Mutating a nanobody against a YCII-related domain-containing protein

Target, a YCII-related domain-containing protein: MEYMILIYADEARYEAMEEGQMASLMAEFAGYTQALEAAGVLRGGGELAPVGSATSVRVRNGKPVVTDGPFAETKEQLGGYYLLACANLDEALVWAGRCPVASLGTIEVRPVTA

Starting nanobody: DVQLVESGGGLVHPGGSLRLSCAASGRSIIRYAMGWFRQAPGKDREFVAAISGLLALTYYADSVQGRFTISRDNDKNSVYLQMNSLKPEDTAVYYCAAVRGFLDYDSPEGYDYWGRGTQVTVSS

Co-folded model of the target and the binder:
Amino acid sequence: MEYMILIYADEARYEAMEEGQMASLMAEFAGYTQALEAAGVLRGGGELAPVGSATSVRVRNGKPVVTDGPFAETKEQLGGYYLLACANLDEALVWAGRCPVASLGTIEVRPVTA
Amino acid sequence: DVQLVESGGGLVHPGGSLRLSCAASGRSIIRYAMGWFRQAPGKDREFVAAISGLLALTYYADSVQGRFTISRDNDKNSVYLQMNSLKPEDTAVYYCAAVRGFLDYDSPEGYDYWGRGTQVTVSS
Repeated sequence: MEYMILIYADEARYEAMEEGQMASLMAEFAGYTQALEAAGVLRGGGELAPVGSATSVRVRNGKPVVTDGPFAETKEQLGGYYLLACANLDEALVWAGRCPVASLGTIEVRPVTA
Repeated sequence: DVQLVESGGGLVHPGGSLRLSCAASGRSIIRYAMGWFRQAPGKDREFVAAISGLLALTYYADSVQGRFTISRDNDKNSVYLQMNSLKPEDTAVYYCAAVRGFLDYDSPEGYDYWGRGTQVTVSS
């Protein structure tokens, strides 16, 4: 079954990281992504642009409403994702807990239906 | 400002391997997405491979998938392209590119900084 691993973090804190801290985080992610690949569970992923580049669209009274920014202001912002093929939710949760951002932000695990 | 210098190109027989290096200077490539592009004579510059700035996600053109591997080494401020099972069609000048923000990984317009290129020739 496929699971979305949604990576949420405080974008301002991430952008303010010193280069040494960021280099360490990048190394942790390289190891994590490599482990996902080696286990054969990685199906996809993406790294999102800063939240300020978001555009929100909704239709109200038959008209599109287009708004700059994310549709909601939150303490932690979606910054990236993985798509994993796991045997069950327990396996997906083990991988989510290993994600480097799990100790700095929040990892949301969502099963993909269909 | 990021300055990029490619090396490791050369002449190789079909089926051979080469490893390209891209050394960055002026600024650290930490937080940058990195890409490799190539241009054969008379053709447009085309996407080869990219690696994201944080998650280390890798992307490849269909024509090189399974044969080429992009990697990065932030300690050496460098990016690499391991090219295996080379074919005559891989003959081109290879360019390293960098961008912060990684919006359009497979388009030259998605990158802000470019190297001068290194020639790869695959010939019997």

The site combined a helical face, from target Tyr14 to Glu37, with strands carrying target Gly45, Gly46, Glu47 and Tyr82. The binder's CDR1 lay against the helical face, while CDR2 touched both parts. Structures and outcomes alike came from prediction, not measurement. Numbering is sequential along each chain rather than by an antibody scheme, and mutations are always in the binder.

Round 1. Ser52 went to Val and Tyr59 to Asp. The serine had hydrogen-bonded to target Glu47, and the tyrosine had grazed target Gly45 and Gly46. With this pair, predicted binding got far worse than in the starting design, which remained the baseline. No reliable complex emerged, perhaps because valine lacks a hydroxyl for that carboxylate.

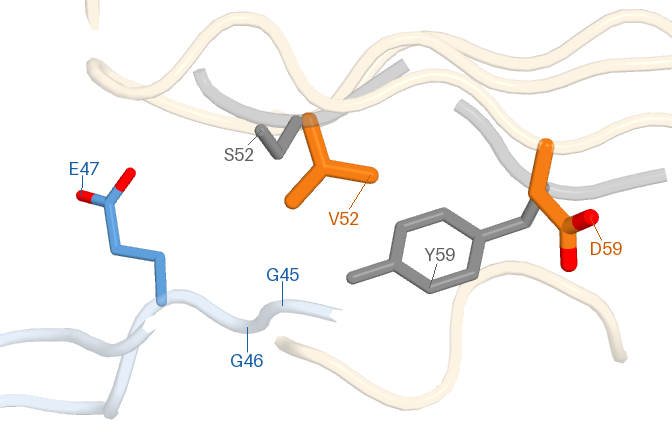
Ser52 to Val and Tyr59 to Asp near target Gly45, Gly46 and Glu47, with old side chains gray, new ones orange and target residues blue. Throughout, dashed lines are the polar contacts of just the one model drawn; the text goes by what most predictions agree on, which may be fewer bonds.

Round 2. Ser28 went to Gly and Gly53 to Gln. The serine had brushed target Glu19, and the glycine target Met26 and Glu47. The modelled interaction gained strength, and this variant became the baseline. Gly28 made no lasting contact, but Gln53 hydrogen-bonded to target Tyr14, and binder framework Arg72 settled against target Met26. Glutamine's reach plausibly helped, though neither mutation was tested alone.

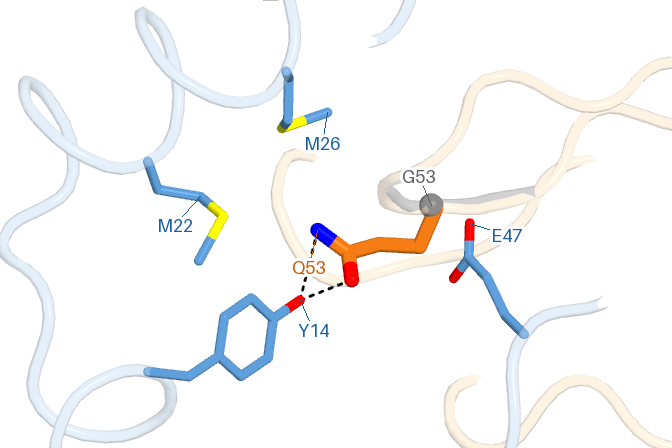
Gly53 to Gln with target Tyr14, Met26 and Glu47.

Round 3. The mutations were Arg31 to Tyr, Ser52 to Glu, Leu55 to Arg and Leu103 to Met. Arg31 had salt-bridged target Glu15, Ser52 had bonded to target Glu47, and Leu55 had rested on target Phe29 and Tyr82. Together they were a severe setback for predicted binding. The nanobody found no convincing placement; an acid beside an acid and a charge in a hydrophobic spot were both suspects.

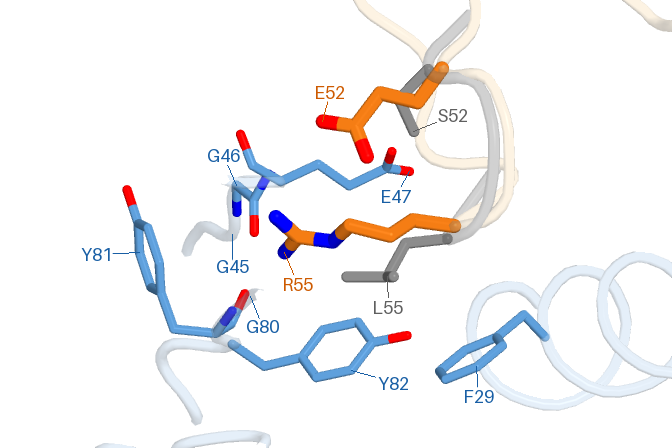
Leu55 to Arg and Ser52 to Glu, laid onto the baseline pose, by target Phe29, Glu47 and Tyr82.

Round 4. Ile30 went to Val, Leu55 to Val, Leu57 to Ile and Tyr59 to Trp. Ile30 had lain along target Glu19, Met22, Ala23 and Met26, and both leucines had met target Tyr82. The model said these greatly weakened the interface. It gave no dependable geometry, but the result suggested that hydrophobicity without the same length and branching was insufficient.

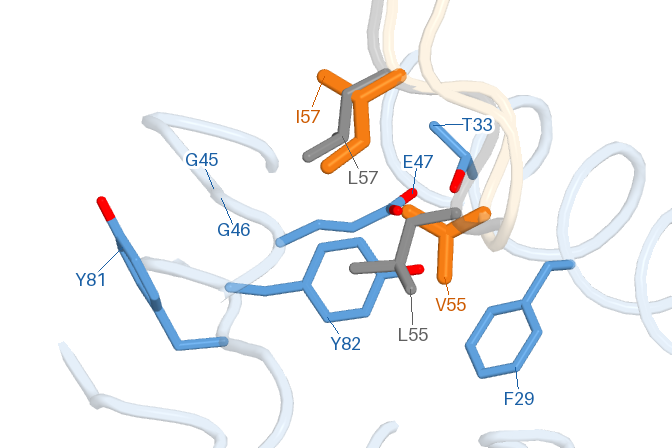
Leu55 to Val and Leu57 to Ile, overlaid on the baseline pose, by target Phe29, Gly46 and Tyr82.

Round 5. Ser52 went to His, Leu54 to Thr, Leu55 to Phe and Ala56 to Ser. Leu54 had nestled among target Tyr14, Leu25, Met26 and Phe29, with Ala56 against target Ala30. Put simply, the variant was predicted to stick far less tightly. Its position was uncertain, possibly because polar groups had replaced side chains suited to that greasy surface.

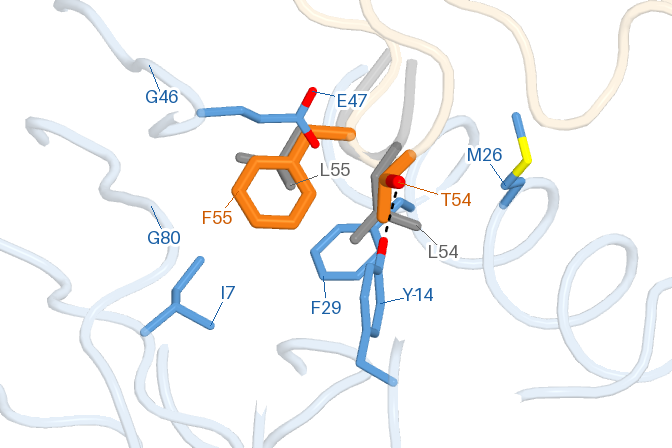
Leu55 to Phe and Leu54 to Thr with target Tyr14, Met26 and Phe29.

Round 6. Gly28 went to Thr, Met34 to Thr, Gln53 to Gly and Leu103 to Thr. Only Gln53 had made a firm contact, with target Tyr14. It seemed that these left predicted affinity lower. The hydrogen bond vanished, although binder Leu55 gained target Ile7 and binder Phe102 gained target Ala49. This supported a role for Gln53, but a structural cost from Thr34 was also possible.

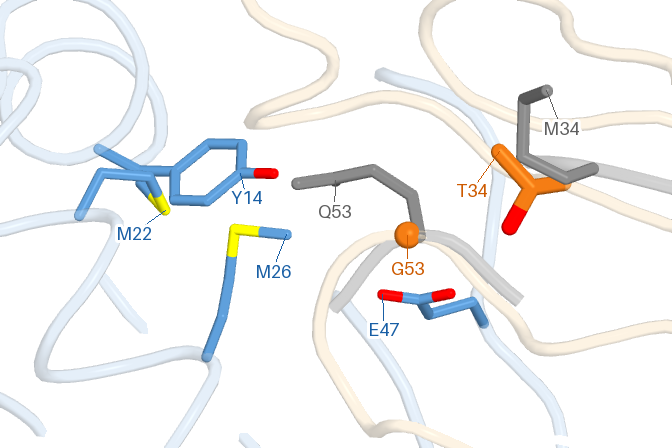
Gln53 to Gly and Met34 to Thr with target Tyr14, Met26 and Glu47.

Round 7. The mutations were Arg31 to Tyr, Gln53 to Lys, Leu54 to Gly and Leu55 to Met. The first three residues had all engaged target Tyr14, and both leucines target Phe29. Here, computed binding got much worse. Met55 kept leucine's contacts, but Gly54 retained only its backbone bond to target Glu47. Tyr31 leaned on target Glu19, and the salt bridges to target Glu15 disappeared. Lost packing and charge pairing probably both mattered.

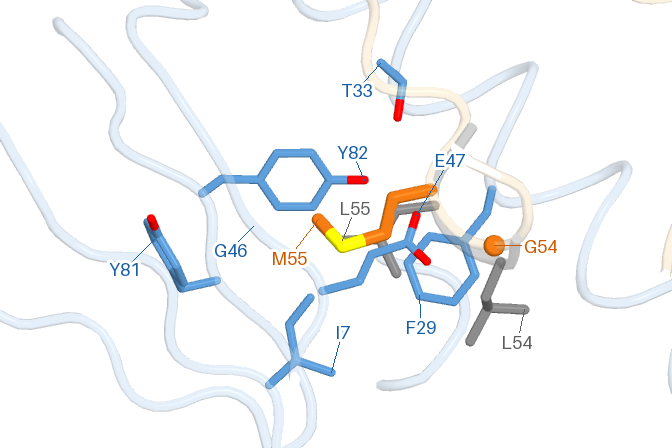
Leu55 to Met and Leu54 to Gly with target Ile7, Phe29 and Glu47.

Round 8. Ile30 went to Phe and Leu57 to Ile. The former had covered the target helix around Met22, the latter target Gly45, Gly46 and Tyr82. The predicted interaction lost considerable strength against the baseline. Phe30 no longer met target Ala23, while Ile57 kept the same partners. Such modest contact changes did not explain the drop.

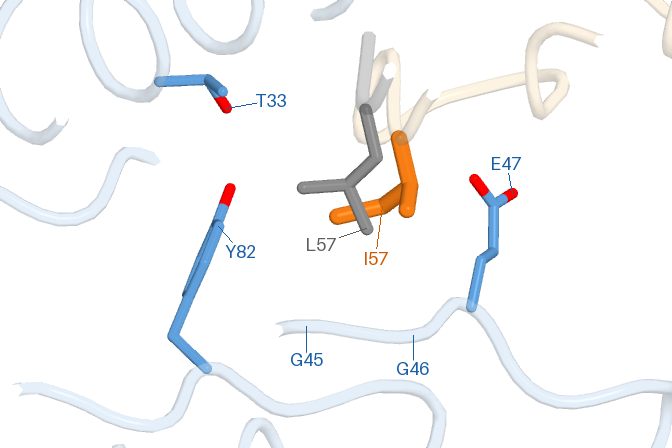
Leu57 to Ile beside target Gly45, Gly46 and Tyr82.

Round 9. Ser52 went to Tyr, Leu54 to His, Leu57 to Met and Thr58 to Ser. Ser52 and Leu57 had held the target strands and Leu54 the helical face, while Thr58 had skimmed target Glu37. In this binder, the set was a major setback for modelled binding. No trustworthy arrangement resulted; crowding at 52 and polarity at 54 were plausible causes.

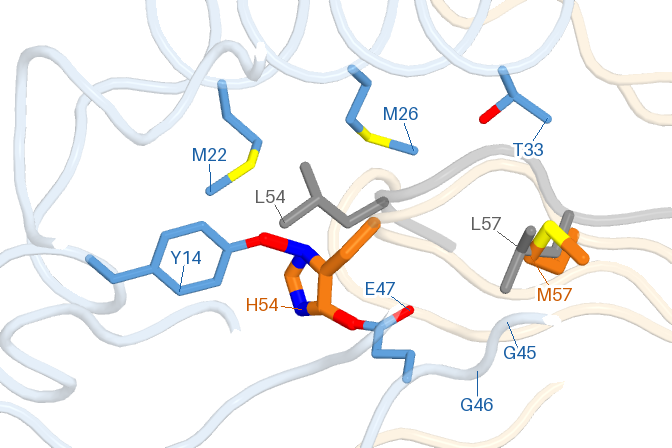
Leu54 to His and Leu57 to Met with target Tyr14, Met26 and Gly45.

Round 10. Arg31 went to Leu and Ala33 to Ser. The alanine had no stable partner, whereas the arginine had paired with target Glu15 and bonded to the target backbone at Tyr14, Glu15 and Met17. The model said the interface weakened sharply. Leu31 held nothing, Ser33 only grazed target Glu47, and binder Gln53 and Arg100 lost their polar links. Arginine may therefore have steadied this whole edge.

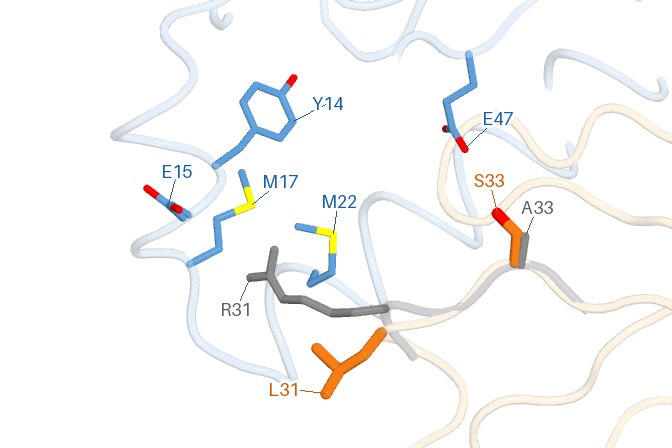
Arg31 to Leu and Ala33 to Ser with target Tyr14, Glu15 and Met17.

Round 11. Leu54 went to Tyr, Leu55 to Ala, Ala56 to Leu and Arg100 to Trp. The leucines had shared target Phe29, Ala56 had met target Ala30, and Arg100 had salt-bridged target Glu15. Simply put, the variant was expected to stick much less tightly. It could not be placed reliably, perhaps because CDR2 had been reshaped and a complementary charge removed.

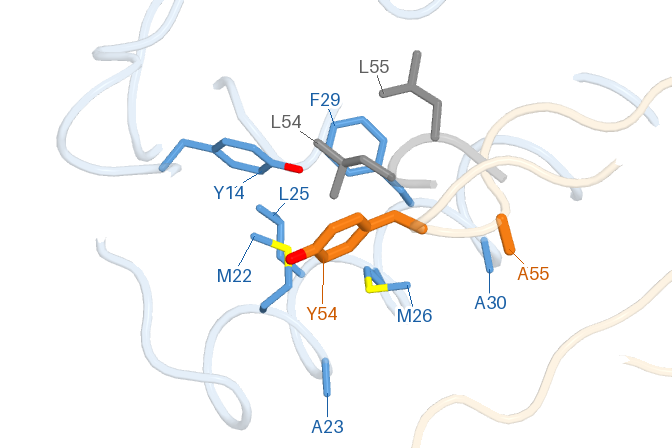
Leu54 to Tyr and Leu55 to Ala, superposed on the baseline pose, by target Tyr14, Met26 and Phe29.

Round 12. The mutations were Ser52 to Leu, Leu54 to Tyr, Tyr59 to Pro and Leu103 to Glu. The first two residues had hydrogen-bonded to target Glu47; the others had made glancing contacts. These appeared to leave computed affinity far lower. Without a credible complex the cause stayed open, though losing the hydroxyl or putting proline in a strand could have hurt.

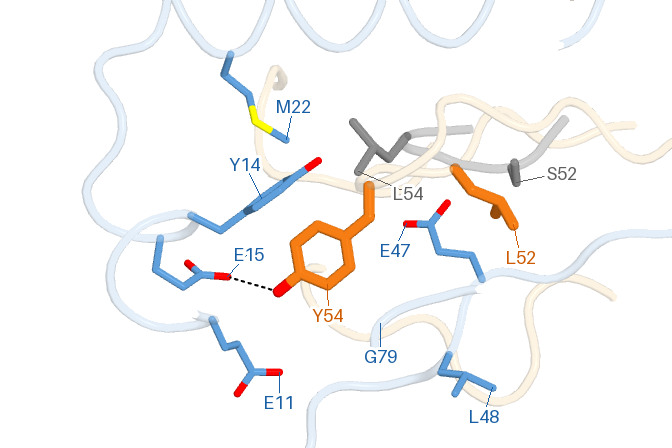
Leu54 to Tyr and Ser52 to Leu with target Tyr14, Met22 and Glu47.

Round 13. Gly28 went to Thr, Gly101 to Arg, Leu103 to Arg and Ser107 to Thr. None had engaged the target, beyond Leu103 brushing its Ala49. When it came to this set, predicted binding got better, and all four entered the baseline. Arg101 salt-bridged target Glu15 and lay against target Ala49 and Pro50, while Thr28 met target Glu19. Arg103 and Thr107 stayed free. The added charge pair was the likeliest contributor, though it was not isolated.

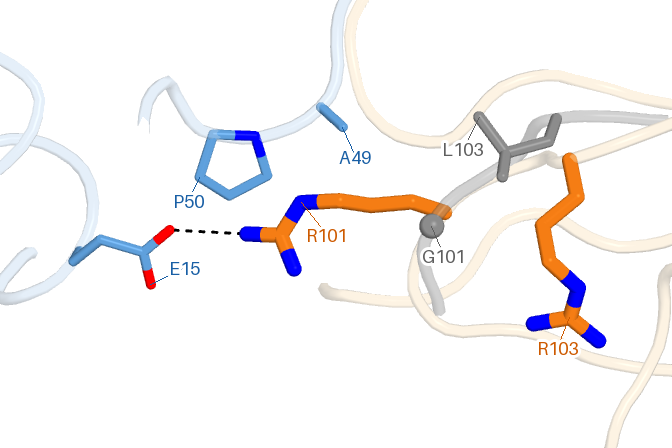
Gly101 to Arg and Leu103 to Arg with target Glu15, Ala49 and Pro50.

Round 14. Leu54 went to Tyr and Thr58 to Tyr. The leucine had occupied the target's hydrophobic patch, and the threonine had just reached target Glu37. The modelled interaction lost much strength against the baseline. Tyr54 touched target Tyr14, Met22 and Glu47 but abandoned target Leu25, Met26 and Phe29, and Tyr58 found no partner. The ring was probably too large for leucine's place.

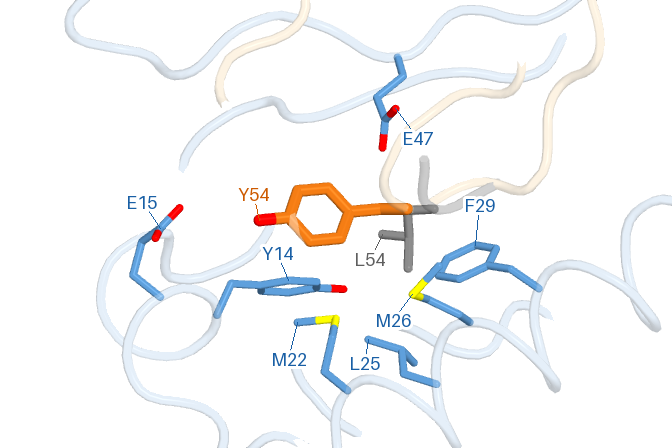
Leu54 to Tyr with target Tyr14, Met22, Leu25, Met26 and Phe29.

Round 15. Ile29 went to Trp, Leu55 to Tyr, Tyr59 to Phe and Asp104 to Glu. Only Leu55 had been well engaged, with target Phe29, Glu47 and Tyr82. The set was an improvement for predicted binding and became the baseline. Tyr55 kept those partners, added target Ile7, Gly46 and Gly80, and hydrogen-bonded to the target Gly80 backbone, although binder Arg31 loosened from target Glu15. The other new residues made no stable contact, so the tyrosine's longer reach probably drove the gain.

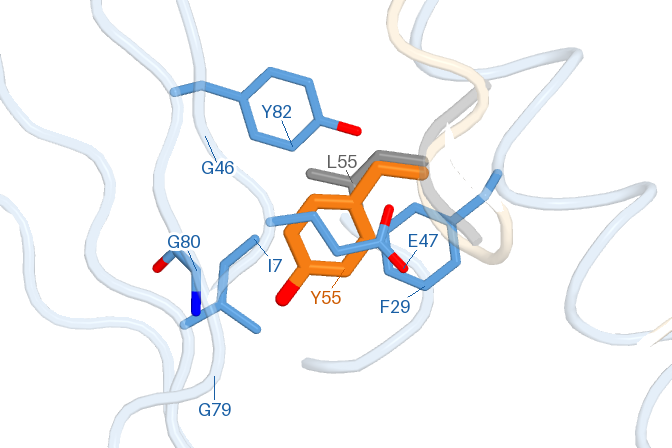
Leu55 to Tyr with target Ile7, Phe29, Gly80 and Tyr82.

Round 16. Ser52 went to Ala, Leu54 to Tyr, Tyr55 to Leu and Arg101 to Thr. Their partners had included target Glu47, Phe29, Gly80 and Glu15, respectively. According to the model, the interface weakened greatly. Ala52 still touched target Glu47 without bonding to it, Tyr54 missed target Phe29, Leu55 fell short of target Gly80, and Thr101 met only target Ala49. Any of these losses could have contributed.

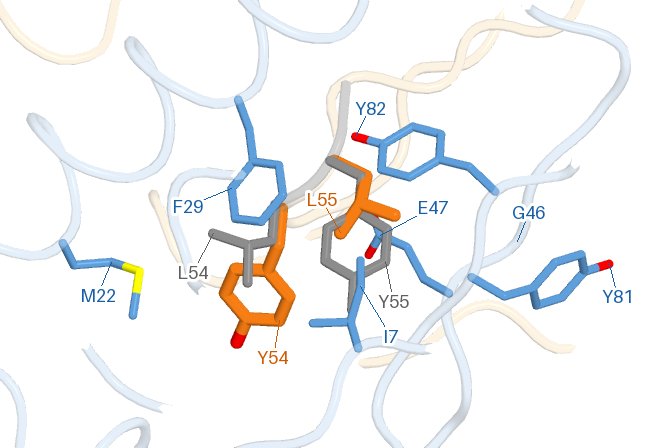
Tyr55 to Leu and Leu54 to Tyr with target Met22, Phe29 and Tyr82.

Round 17. Ile30 went to Asp and Ser52 to Arg. The isoleucine had rested on the target helix bearing Glu19 and Met26, and the serine had bonded to target Glu47. In short, the variant was predicted to hold on far less tightly. No clear binding mode appeared. Aspartate probably suited that partly acidic, partly greasy surface poorly, and arginine may have been too bulky despite its favorable charge.

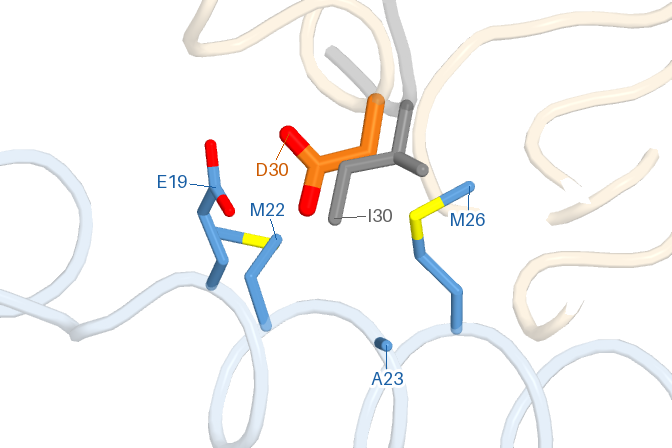
Ile30 to Asp with target Glu19, Met22, Ala23 and Met26.

Round 18. Ile30 went to Arg, Gln53 to His, Leu54 to Val and Tyr55 to Phe. Ile30 and Leu54 had shared target Met26, Gln53 by then only skimmed the target, and Tyr55 had bonded to target Gly80. These seemed to leave predicted affinity much lower. His53 hydrogen-bonded to target Tyr14, but Arg30 scarcely met the helix and Val54 lost target Leu25 and Met26. Phe55 kept the ring contacts without the hydroxyl's bond. Those losses likely outweighed the gain.

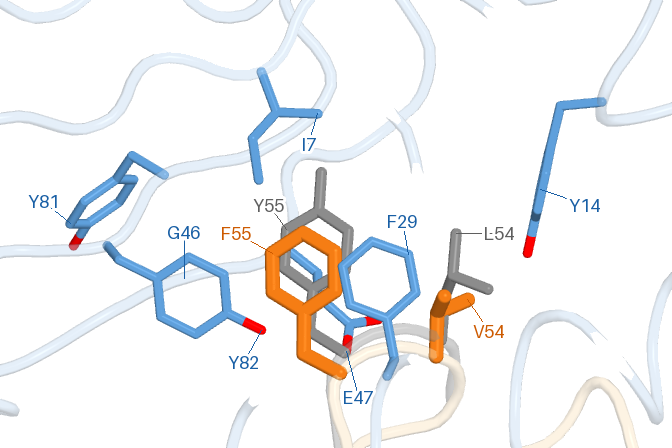
Tyr55 to Phe and Leu54 to Val with target Ile7, Tyr14 and Phe29.

The best design came from round 15 and was predicted to bind far better than the start, with a confidently modelled interface. It carried Thr28, Trp29, Gln53, Tyr55, Phe59, Arg101, Arg103, Glu104 and Thr107.

Final nanobody: DVQLVESGGGLVHPGGSLRLSCAASGRTWIRYAMGWFRQAPGKDREFVAAISQLYALTFYADSVQGRFTISRDNDKNSVYLQMNSLKPEDTAVYYCAAVRRFREYDTPEGYDYWGRGTQVTVSS

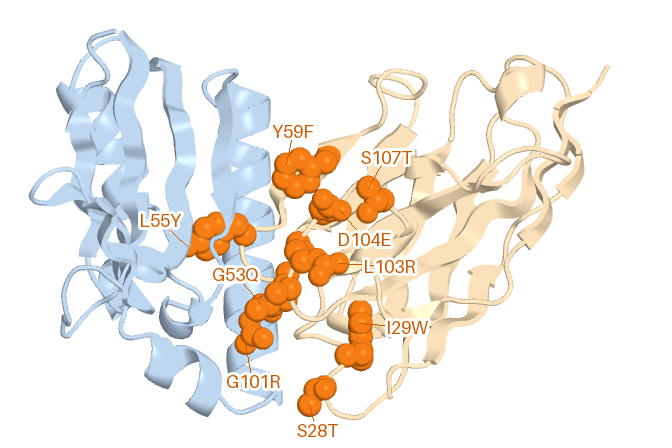
The final complex, with the target pale blue, the binder pale orange and side chains that differ from the start as orange spheres.

The predictions favored an interface built on the binder's CDR2: a small hydroxyl at 52 for target Glu47, leucine at 54 for the hydrophobic patch, and tyrosine at 55 to pack against the target strands and bond to their Gly80 backbone, with Ala56 and Leu57 alongside. Around that core they favored isoleucine at binder position 30 against the helix, arginine at 31 to bond to the target backbone, and arginines at 100 and 101 for target Glu15. Glutamine at 53 may have helped, though its hydrogen bond did not persist.

They disfavored bulk at 52, larger, smaller or polar replacements at 54, charge at 30, and loss of binder Arg31. Because mutations always came in groups, each of these preferences remained an inference.